# Refining a minibinder against an ECF sigma factor

The target is the RNA polymerase sigma-70 factor, ECF subfamily, from Microbispora rosea, or possibly one domain of it.

Target sequence: MIWRRADWAAATRPSRDELDLLERYVTASRNADLTALAALLREDVLQAMPPAALVYDGRAAVLDMWRPVLEGEERWGEWHCVPLAVNRQPAVANYVRRPGETSYTAVNIDVLCAEDGLITEITTFGPELLPLFGLPLSVDPAIPGRAVTGS

Starting binder sequence: MEDLQERVEKLAAKRYRKMKKEHPEIDDIDNLKMLRNIVRFVGYIVAQELLKEDIYDEDELYDIVDEVEEELFEELKKEAKKKKKK

Computed backbone of the complex, before any changes:
């Protein structure tokens, strides 16, 4: 695994609590673990997806939106999540490999705001911005730095 | 030489105008949380564009972007308020 805490920590100035939160968010996202994700969200969390005029207000609304993407028959596939910093905030670039595909394709970037160890706001924007942050639009599973940690 | 504050203001205005052209529905937004998110989105793009030049202090740039975001948010909030009174 080449996306270690030391690598992205050098590019940001998050607190120890923010680093721990980001690691748990990434792990839960990679595992499509809704229970673990729910435990990271404050009850009044807000997720927005600019520039779309769309807001998910509250933990229940956010989880209801995430559920069909992450589990069940309509789930999108296998997730690859890359931690990074966006304007000194913890963030995650999300990629998915759909059934029958050979590569992970960029989905979005989640930028996290947290208070007291819980996520209070998620700002999610589209994959077209990934190159602005030096990230590719697709990831080949054969890339040497793509190790399947813990699976 | 154009100072960093002025550069950030011009880029933010340019990015916001481009976004409105591509997504005209944002002119009808009156939800303060959504207006804040639109502004934050512009700020993320402007900050990253300027950081790629690798000539600005990162903390100074982020502080200026935060200030410009607040200015833009107050403008959008005022405009949304005027539309509601009509």
């Amino acid at each position: 695994m080449i996306w270690r805490r030391a690598d992205w920590a050098a590019a940001t100035r998050p607190s120890r609590d923010e680093l721990d939160l980001l690691e748990r968010y990434v792990t839960a996202s990679r595992n499509a673990d809704l229970t673990a994700l729910a435990a990271l969200l404050r009850e009044d969390v807000l997720q927005a997806m600019p520039p779309a005029a769309l807001v998910y207000d509250g933990r229940a609304a956010v989880l209801d939106m995430w559920r069909p993407v992450l589990e069940g028959e309509e789930r999108w596939g296998e997730w690859h999540c890359v931690p990074l910093a966006v304007n000194r905030q913890p963030a995650v670039a999300n990629y998915v490999r759909r059934p029958g595909e050979t590569s992970y394709t960029a989905v979005n970037i989640d930028v996290l705001c947290a208070e007291d160890g819980l996520i209070t706001e998620i700002t999610t924007f589209g994959p077209e911005l990934l190159p602005l942050f030096g990230l590719p639009l697709s990831v080949d599973p054969a890339i040497p730095g793509r190790a399947v940690t813990g699976s | 030489m154009e100072d960093l504050q002025e550069r950030v203001e011009k880029l933010a205005a340019k990015r916001y105008r481009k976004m409105k052209k591509e997504h005209p529905e944002i002119d009808d937004i009156d939800n303060l949380k959504m207006l804040r998110n639109i502004v934050r989105f512009v700020g993320y793009i402007v900050a990253q564009e300027l950081l790629k030049e690798d000539i600005y202090d990162e903390d100074e740039l982020y502080d200026i972007v935060d200030e410009v975001e607040e200015e833009l948010f107050e403008e959008l909030k005022k405009e949304a308020k005027k539309k509601k009174k009509k």

Every structure and binding effect described here is a computational prediction rather than a measurement.

## 1. Glu49Pro

Predicted binding for the Glu49Pro mutant seems weaker than for the baseline, meaning the best design so far, here the starting binder. Glu49, in binder helix 3, only grazes target Leu132, and proline makes no lasting contact. So little is lost at the interface that the likelier cost is to the helix, since proline cannot donate a backbone hydrogen bond.

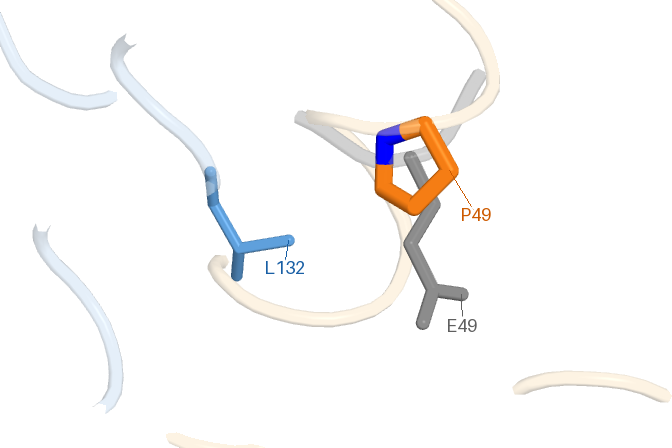
Glu49Pro beside target Leu132, with the old side chain in gray, the new one in orange and the target in blue. The close-ups each come from a single predicted structure, whose polar contacts are dashed; the text counts only contacts that most of the models share.

## 2. His23Met, Met34Trp and Ala47Asn

With His23Met, Met34Trp and Ala47Asn, we'd expect weaker binding than the baseline's. His23, in a binder loop, rests on target Pro51. In helix 3, Met34 lies against target Pro50, Ala53 and Val55, while Ala47 has no regular partner. The mutant cannot be placed reliably on the target. Tryptophan may be too bulky here, but any of the three substitutions could be responsible.

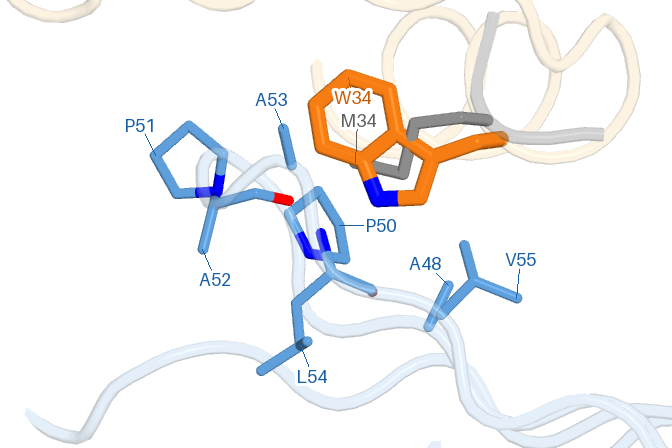
Met34Trp, overlaid on the baseline's pose, near target Pro50, Ala53 and Val55.

## 3. Lys52Tyr

The Lys52Tyr mutant has lower predicted affinity than the baseline. Lys52 in helix 3 leans on target Leu132, a contact that tyrosine does not maintain. Lysine's flexible hydrocarbon stem may reach the leucine more easily than a rigid ring can.

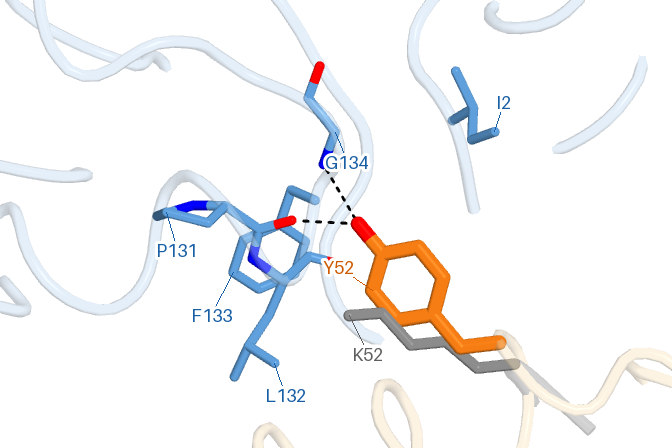
Lys52Tyr with target Pro131, Leu132 and Phe133.

## 4. Ile45Thr, Gln48Glu and Asp59Glu

Modelled binding with Ile45Thr, Gln48Glu and Asp59Glu seems weaker than for the baseline. In helix 3, Ile45 touches target Leu132, and Gln48 touches target Leu132 and Phe133. Asp59 in helix 4 just brushes target Arg88. The mutant's bound position is uncertain. Adding polarity and charge beside a hydrophobic patch is a plausible cost, though the three effects cannot be separated.

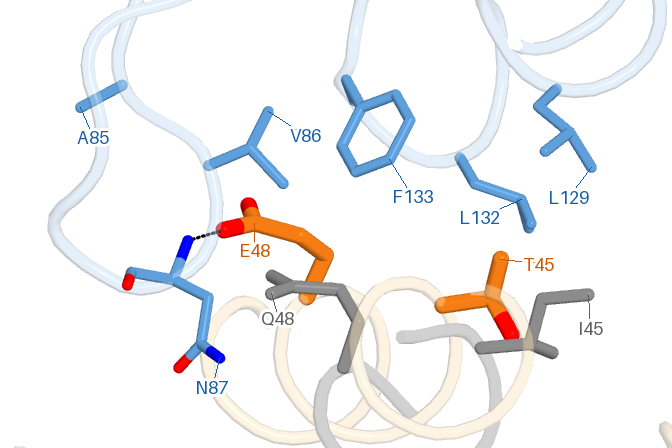
Gln48Glu and Ile45Thr with target Leu129, Leu132 and Phe133.

## 5. Tyr44Gln, Ile45Ala and Gln48Leu

For Tyr44Gln, Ile45Ala and Gln48Leu together, we'd expect much weaker binding than the baseline's. Tyr44 in helix 3 nestles among target Val86, Asn87, Val111 and Phe125 and hydrogen-bonds to target Gln89. Ile45 and Gln48 cover target Leu132. No dependable arrangement emerges for the mutant, but removing a ring and shortening isoleucine probably takes away more packing than the new leucine can restore.

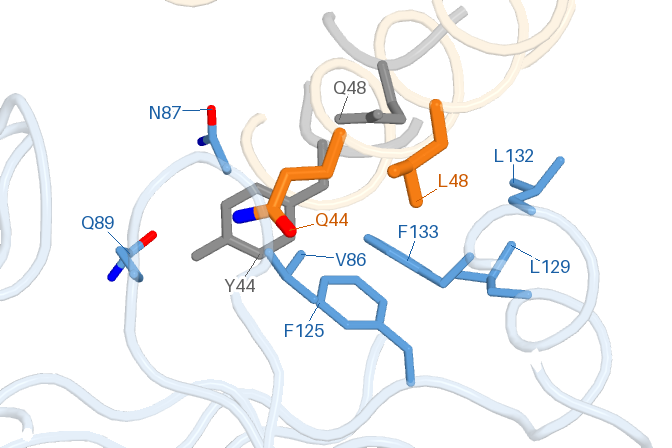
Tyr44Gln and Gln48Leu with target Val86, Gln89, Phe125 and Leu132.

## 6. Gln48Asn

Gln48Asn gives lower computed affinity than the baseline. Asparagine keeps the amide but is one methylene shorter, so it may fall short of target Leu132 and Phe133, which glutamine reaches. This reading is tentative because the mutant's placement is unresolved. The starting binder remains the baseline.

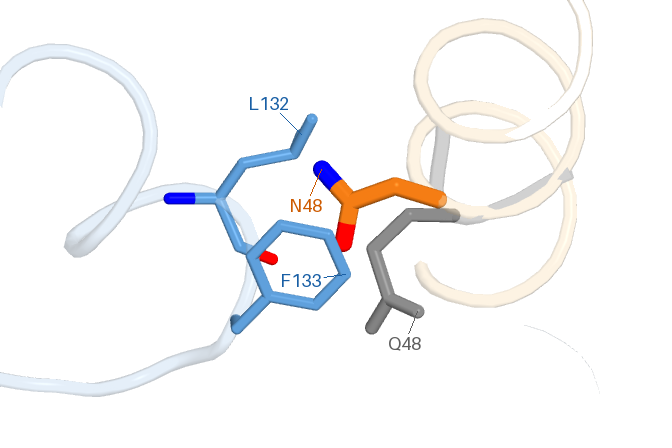
Gln48Asn, overlaid on the baseline's pose, beside target Leu132 and Phe133.

## 7. Ile26Leu, Lys33Arg and Ala47Gly

Predicted binding with Ile26Leu, Lys33Arg and Ala47Gly seems much stronger than for the baseline. Lys33 in helix 3 simply lies against target Leu46. Arginine keeps that contact, forms a salt bridge with target Glu121 and hydrogen-bonds to the backbone of target Asp44 and Thr120. Its guanidinium group can donate hydrogen bonds in several directions, which may outweigh the nearby positive charge of target Arg42.

In helix 2, Ile26 scarcely reaches target Pro51, whereas Leu26 settles on target Ala53. Neither alanine nor glycine at position 47 engages the target. Elsewhere, binder Tyr44, Ile45 and Glu49 gain packing against target Gln89, Phe133 and Leu132, respectively, although Tyr44 leaves target Phe125. Arg33 offers an appealing explanation, but its contribution is not isolated. All three substitutions enter the new baseline.

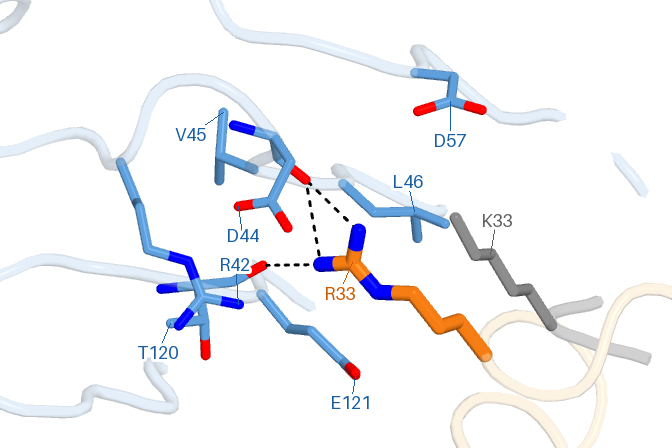
Lys33Arg among target Arg42, Asp44, Leu46, Thr120 and Glu121.

## 8. Phe41Tyr, Tyr44Gln and Ile45Met

With Phe41Tyr, Tyr44Gln and Ile45Met, we'd expect far weaker binding than the new baseline's. At position 41 in helix 3, tyrosine preserves the contacts with target Pro50, Pro51, Phe125 and Leu129 and adds a hydrogen bond to target Glu128. Gln44, however, touches only target Val86 and Phe125 and loses the hydrogen bond to target Gln89. Met45 keeps target Leu129 but gives up Leu132 and Phe133. These losses cast suspicion on positions 44 and 45.

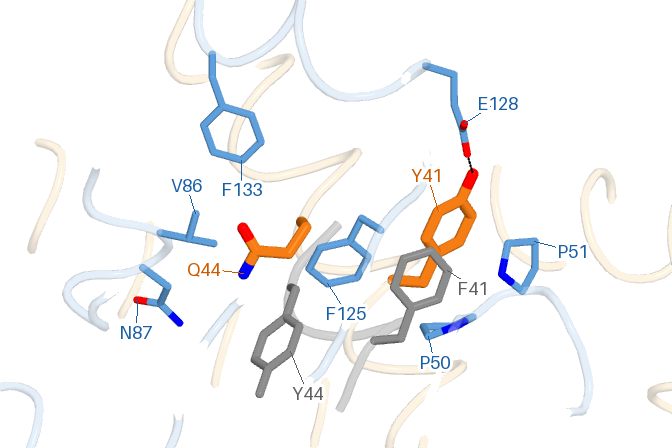
Tyr44Gln and Phe41Tyr with target Pro50, Pro51, Val86, Phe125 and Glu128.

## 9. Glu25Asp, Glu49Asp and Asp66Gly

The mutant carrying Glu25Asp, Glu49Asp and Asp66Gly has far lower predicted affinity than the baseline. Glu25 in helix 2 rests on target Ala53, and Glu49 on target Leu132. Asp66 in helix 4 hydrogen-bonds to target Asn87 and pairs with the charge of target Arg88. The mutant has no trustworthy bound model. Glycine cannot make those side-chain interactions and may loosen the helix, but shortening either glutamate could also matter.

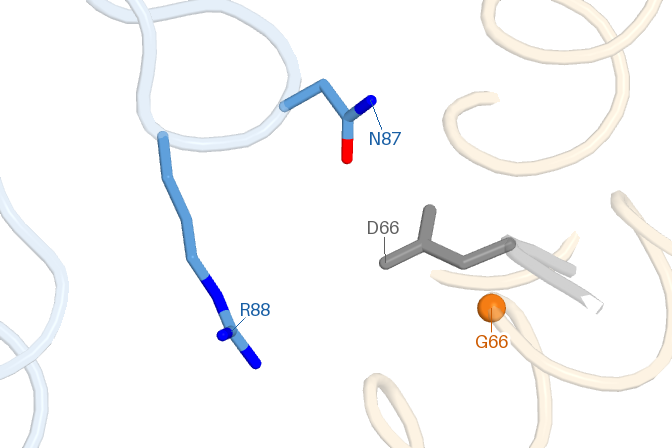
Asp66Gly beside target Asn87 and Arg88.

## 10. Asn37Arg, Tyr44Phe and Glu69Phe

Computed binding with Asn37Arg, Tyr44Phe and Glu69Phe seems much weaker than for the baseline. Asn37 in helix 3 touches target Ala48 and hydrogen-bonds to target Thr123. Arginine retains both, adding packing against target Leu46 and Glu121 and a salt bridge to the latter. Phe44 lacks a hydroxyl and loses the bond to target Gln89. In helix 4, Glu69 skims target Asn87, while Phe69 finds no stable partner.

The binder also shifts, with Glu25 and Leu26 leaving target Ala53 and Arg33 losing its bond to target Asp44. Local gains can evidently come with losses across the interface.

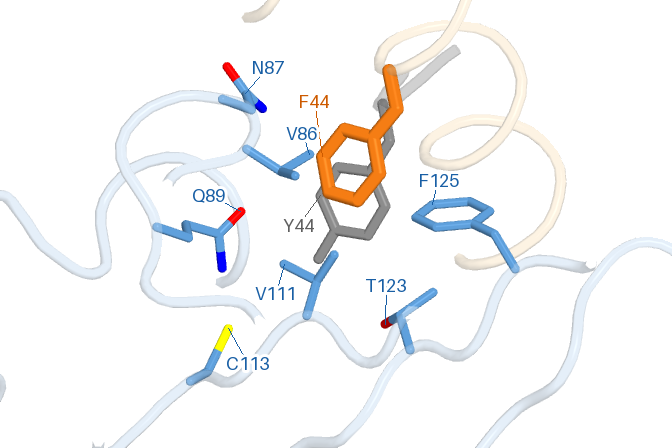
Tyr44Phe among target Val86, Asn87, Gln89, Val111 and Phe125.

## 11. Phe41His, Tyr62Phe and Glu69Gln

For Phe41His, Tyr62Phe and Glu69Gln, we'd expect binding to be weaker than the baseline's. His41 holds on to target Pro50 and Phe125 but loses Pro51 and Leu129. In helix 4, Phe62 keeps tyrosine's contact with target Asn87 and adds Arg88, while Gln69 makes no persistent contact. The smaller, more polar ring at position 41 is a plausible cause, though it is not tested alone.

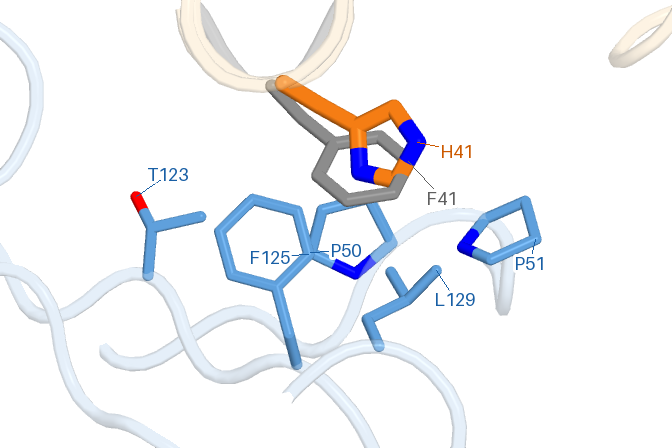
Phe41His with target Pro50, Pro51, Phe125 and Leu129.

## 12. Glu49Asp

Glu49Asp puts predicted affinity far below the baseline's. Glutamate lies against target Leu132, which the shorter aspartate hardly reaches. Binder Ile45 also loses target Phe133, and binder Gln48 and Asp66 lose their hydrogen bonds to the target's Leu132 backbone and Asn87, respectively. With charge unchanged, shorter reach and aspartate's poorer fit in helices are likely explanations. This substitution could also account for much of the drop in mutant 9.

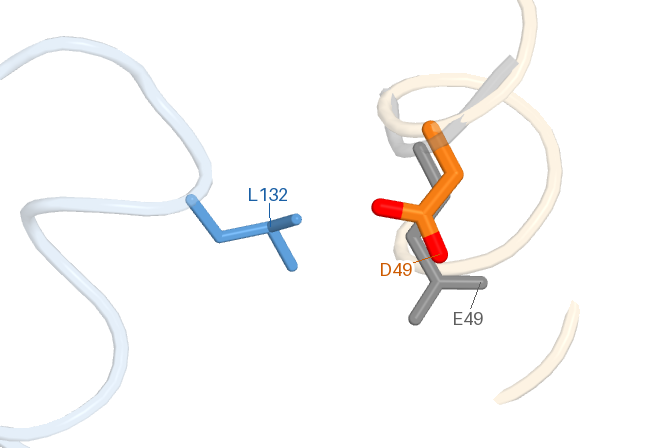
Glu49Asp beside target Leu132.

## 13. His23Tyr, Arg33Tyr and Tyr44Met

Modelled binding with His23Tyr, Arg33Tyr and Tyr44Met seems weaker than for the baseline. Tyr23 keeps target Pro51 but not Ala52. Tyr33 lies on target Leu46, Ala48 and Val55, without arginine's salt bridge or hydrogen bonds. Met44 meets target Val86, Phe125, Leu129 and Phe133 but makes no bond to Gln89, and the binder shifts position. The new hydrophobic contacts apparently do not repay the lost polar ones.

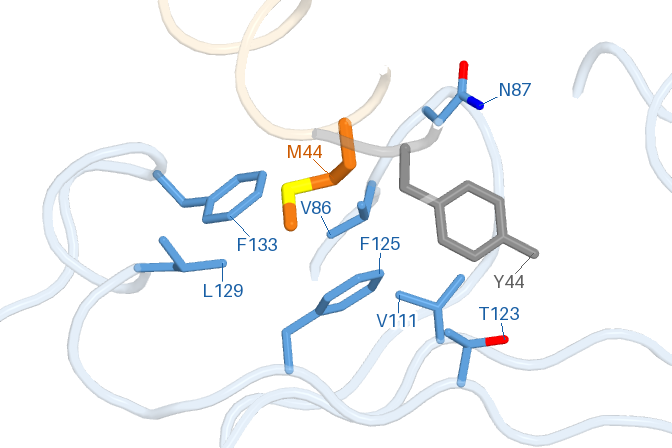
Tyr44Met with target Val86, Phe125, Leu129 and Phe133.

## 14. Asn37Met

For the Asn37Met mutant, we'd expect stronger binding than the baseline's. Methionine gives up the hydrogen bond to target Thr123 but extends the packing from target Ala48 to Leu46 and Glu121. Nearby, binder Met34 gains target Leu54, and binder Ile38 gains target Pro50. A flexible, nonpolar side chain seems to suit this partly hydrophobic strand surface. Arginine reaches the same residues in mutant 10, but its companion substitutions obscure its own effect. Asn37Met joins the baseline.

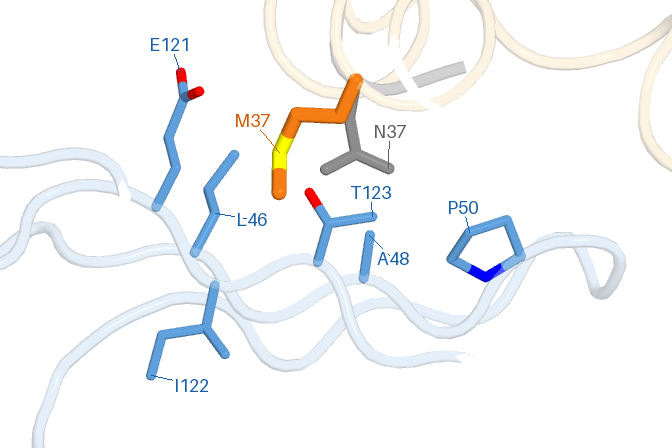
Asn37Met with target Leu46, Ala48, Glu121 and Thr123.

## 15. Phe41Met

The Phe41Met mutant has much lower computed affinity than the updated baseline. Like histidine, methionine retains target Pro50 and Phe125 while losing Pro51 and Leu129. Binder His23 also parts from target Ala52, and binder Ile29 and Met34 from target Ala53. Hydrophobicity alone appears insufficient: spanning this site probably takes a broad aromatic ring.

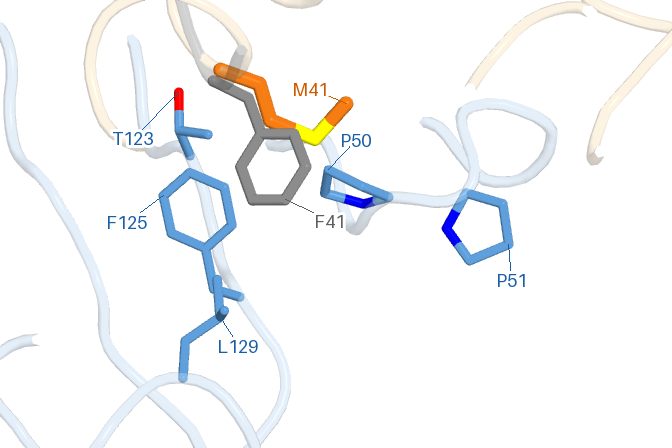
Phe41Met with target Pro50, Pro51, Phe125 and Leu129.

## 16. Phe41Tyr

Predicted binding for Phe41Tyr seems about level with the baseline. Tyrosine preserves all of phenylalanine's packing partners, supporting the idea that the six-membered ring matters. Elsewhere, binder Asp59 gains a salt bridge to target Arg13, and binder His23 loses target Ala52. The result suggests that the drop in mutant 8 involves its other substitutions. The baseline keeps Phe41.

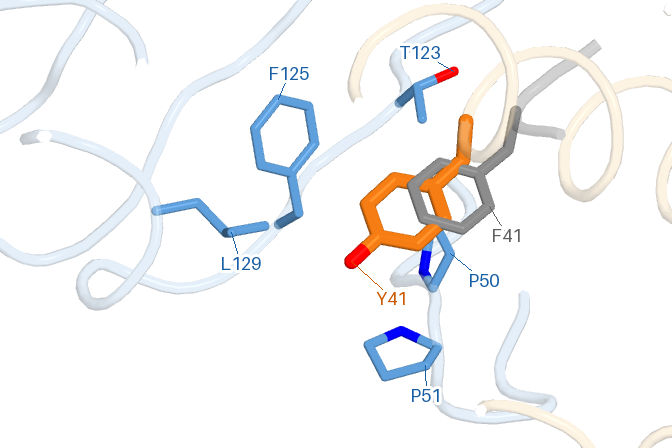
Phe41Tyr with target Pro50, Pro51, Phe125 and Leu129.

## 17. Leu51Met

With Leu51Met, we'd expect binding roughly on par with the baseline's. Neither side chain at this helix 3 position stays in contact with the target, and both suit a helix, which probably explains the tolerance. Binder His23 again loses target Ala52 without evident cost. Leu51 is retained.

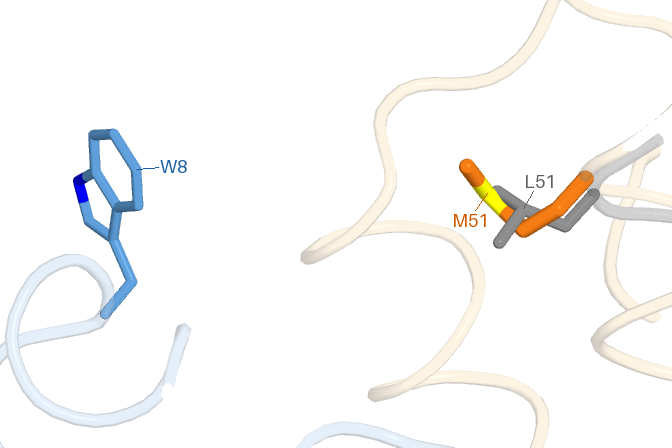
Leu51Met with target Trp8.

## 18. Glu25Leu

The Glu25Leu mutant has predicted affinity similar to the baseline's. Glu25 in helix 2 rests against target Ala53, which leucine only brushes, and the contact between binder His23 and target Ala52 disappears. These contacts seem to contribute little, and the substitution is not carried forward.

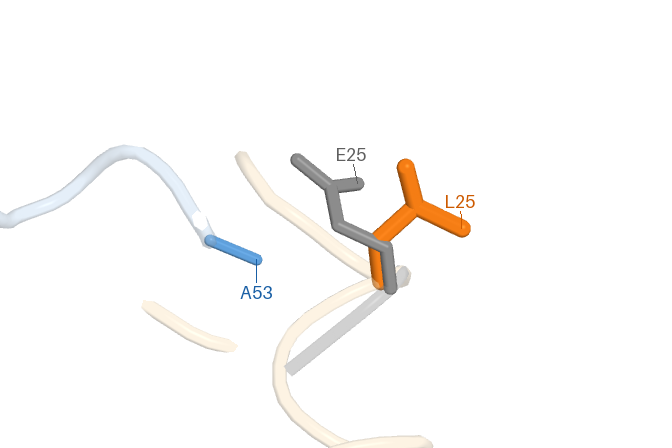
Glu25Leu beside target Ala53.

## The resulting design

The best design is mutant 14, which carries Ile26Leu, Lys33Arg, Asn37Met and Ala47Gly. It is predicted to bind much more strongly than the starting binder, and its interface is modelled with confidence.

Final binder sequence: MEDLQERVEKLAAKRYRKMKKEHPELDDIDNLRMLRMIVRFVGYIVGQELLKEDIYDEDELYDIVDEVEEELFEELKKEAKKKKKK

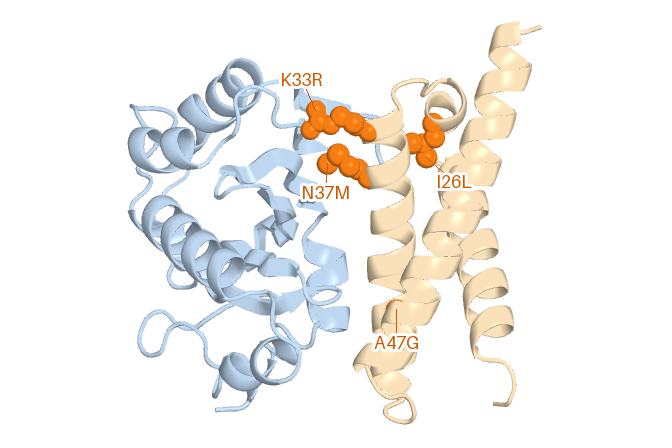
The whole final complex, with the target in pale blue, the binder in pale orange and the side chains that differ from the start as orange spheres.

## What this target wants from a binder

The predictions favor an interface carried by binder helix 3. Single substitutions support methionine at position 37, against target Leu46, Ala48 and Glu121, and phenylalanine or tyrosine at 41, spanning target Pro50, Pro51, Phe125 and Leu129. They also support keeping the long, flexible Gln48, Glu49 and Lys52 around target Leu132.

With less certainty, because the evidence comes from combined substitutions, the predictions favor Arg33 for its bonds to target Glu121 and the nearby backbone, accompanied by Leu26 and Gly47. They likewise favor Tyr44 for its packing and its hydrogen bond to target Gln89, and Ile45 for covering the hydrophobic patch around target Leu132 and Phe133. On binder helix 4, acidic Asp59, Asp63 and Asp66 complement target Arg88 in the final model.

The predictions argue against shortening the side chains at binder positions 48 and 49, placing proline at 49 or tyrosine at 52, and giving up the six-membered ring at 41. Every mutant that replaces Tyr44 or Ile45 is also predicted to bind more weakly, so these are best left alone, whereas positions 25 and 51 appear to allow some variation.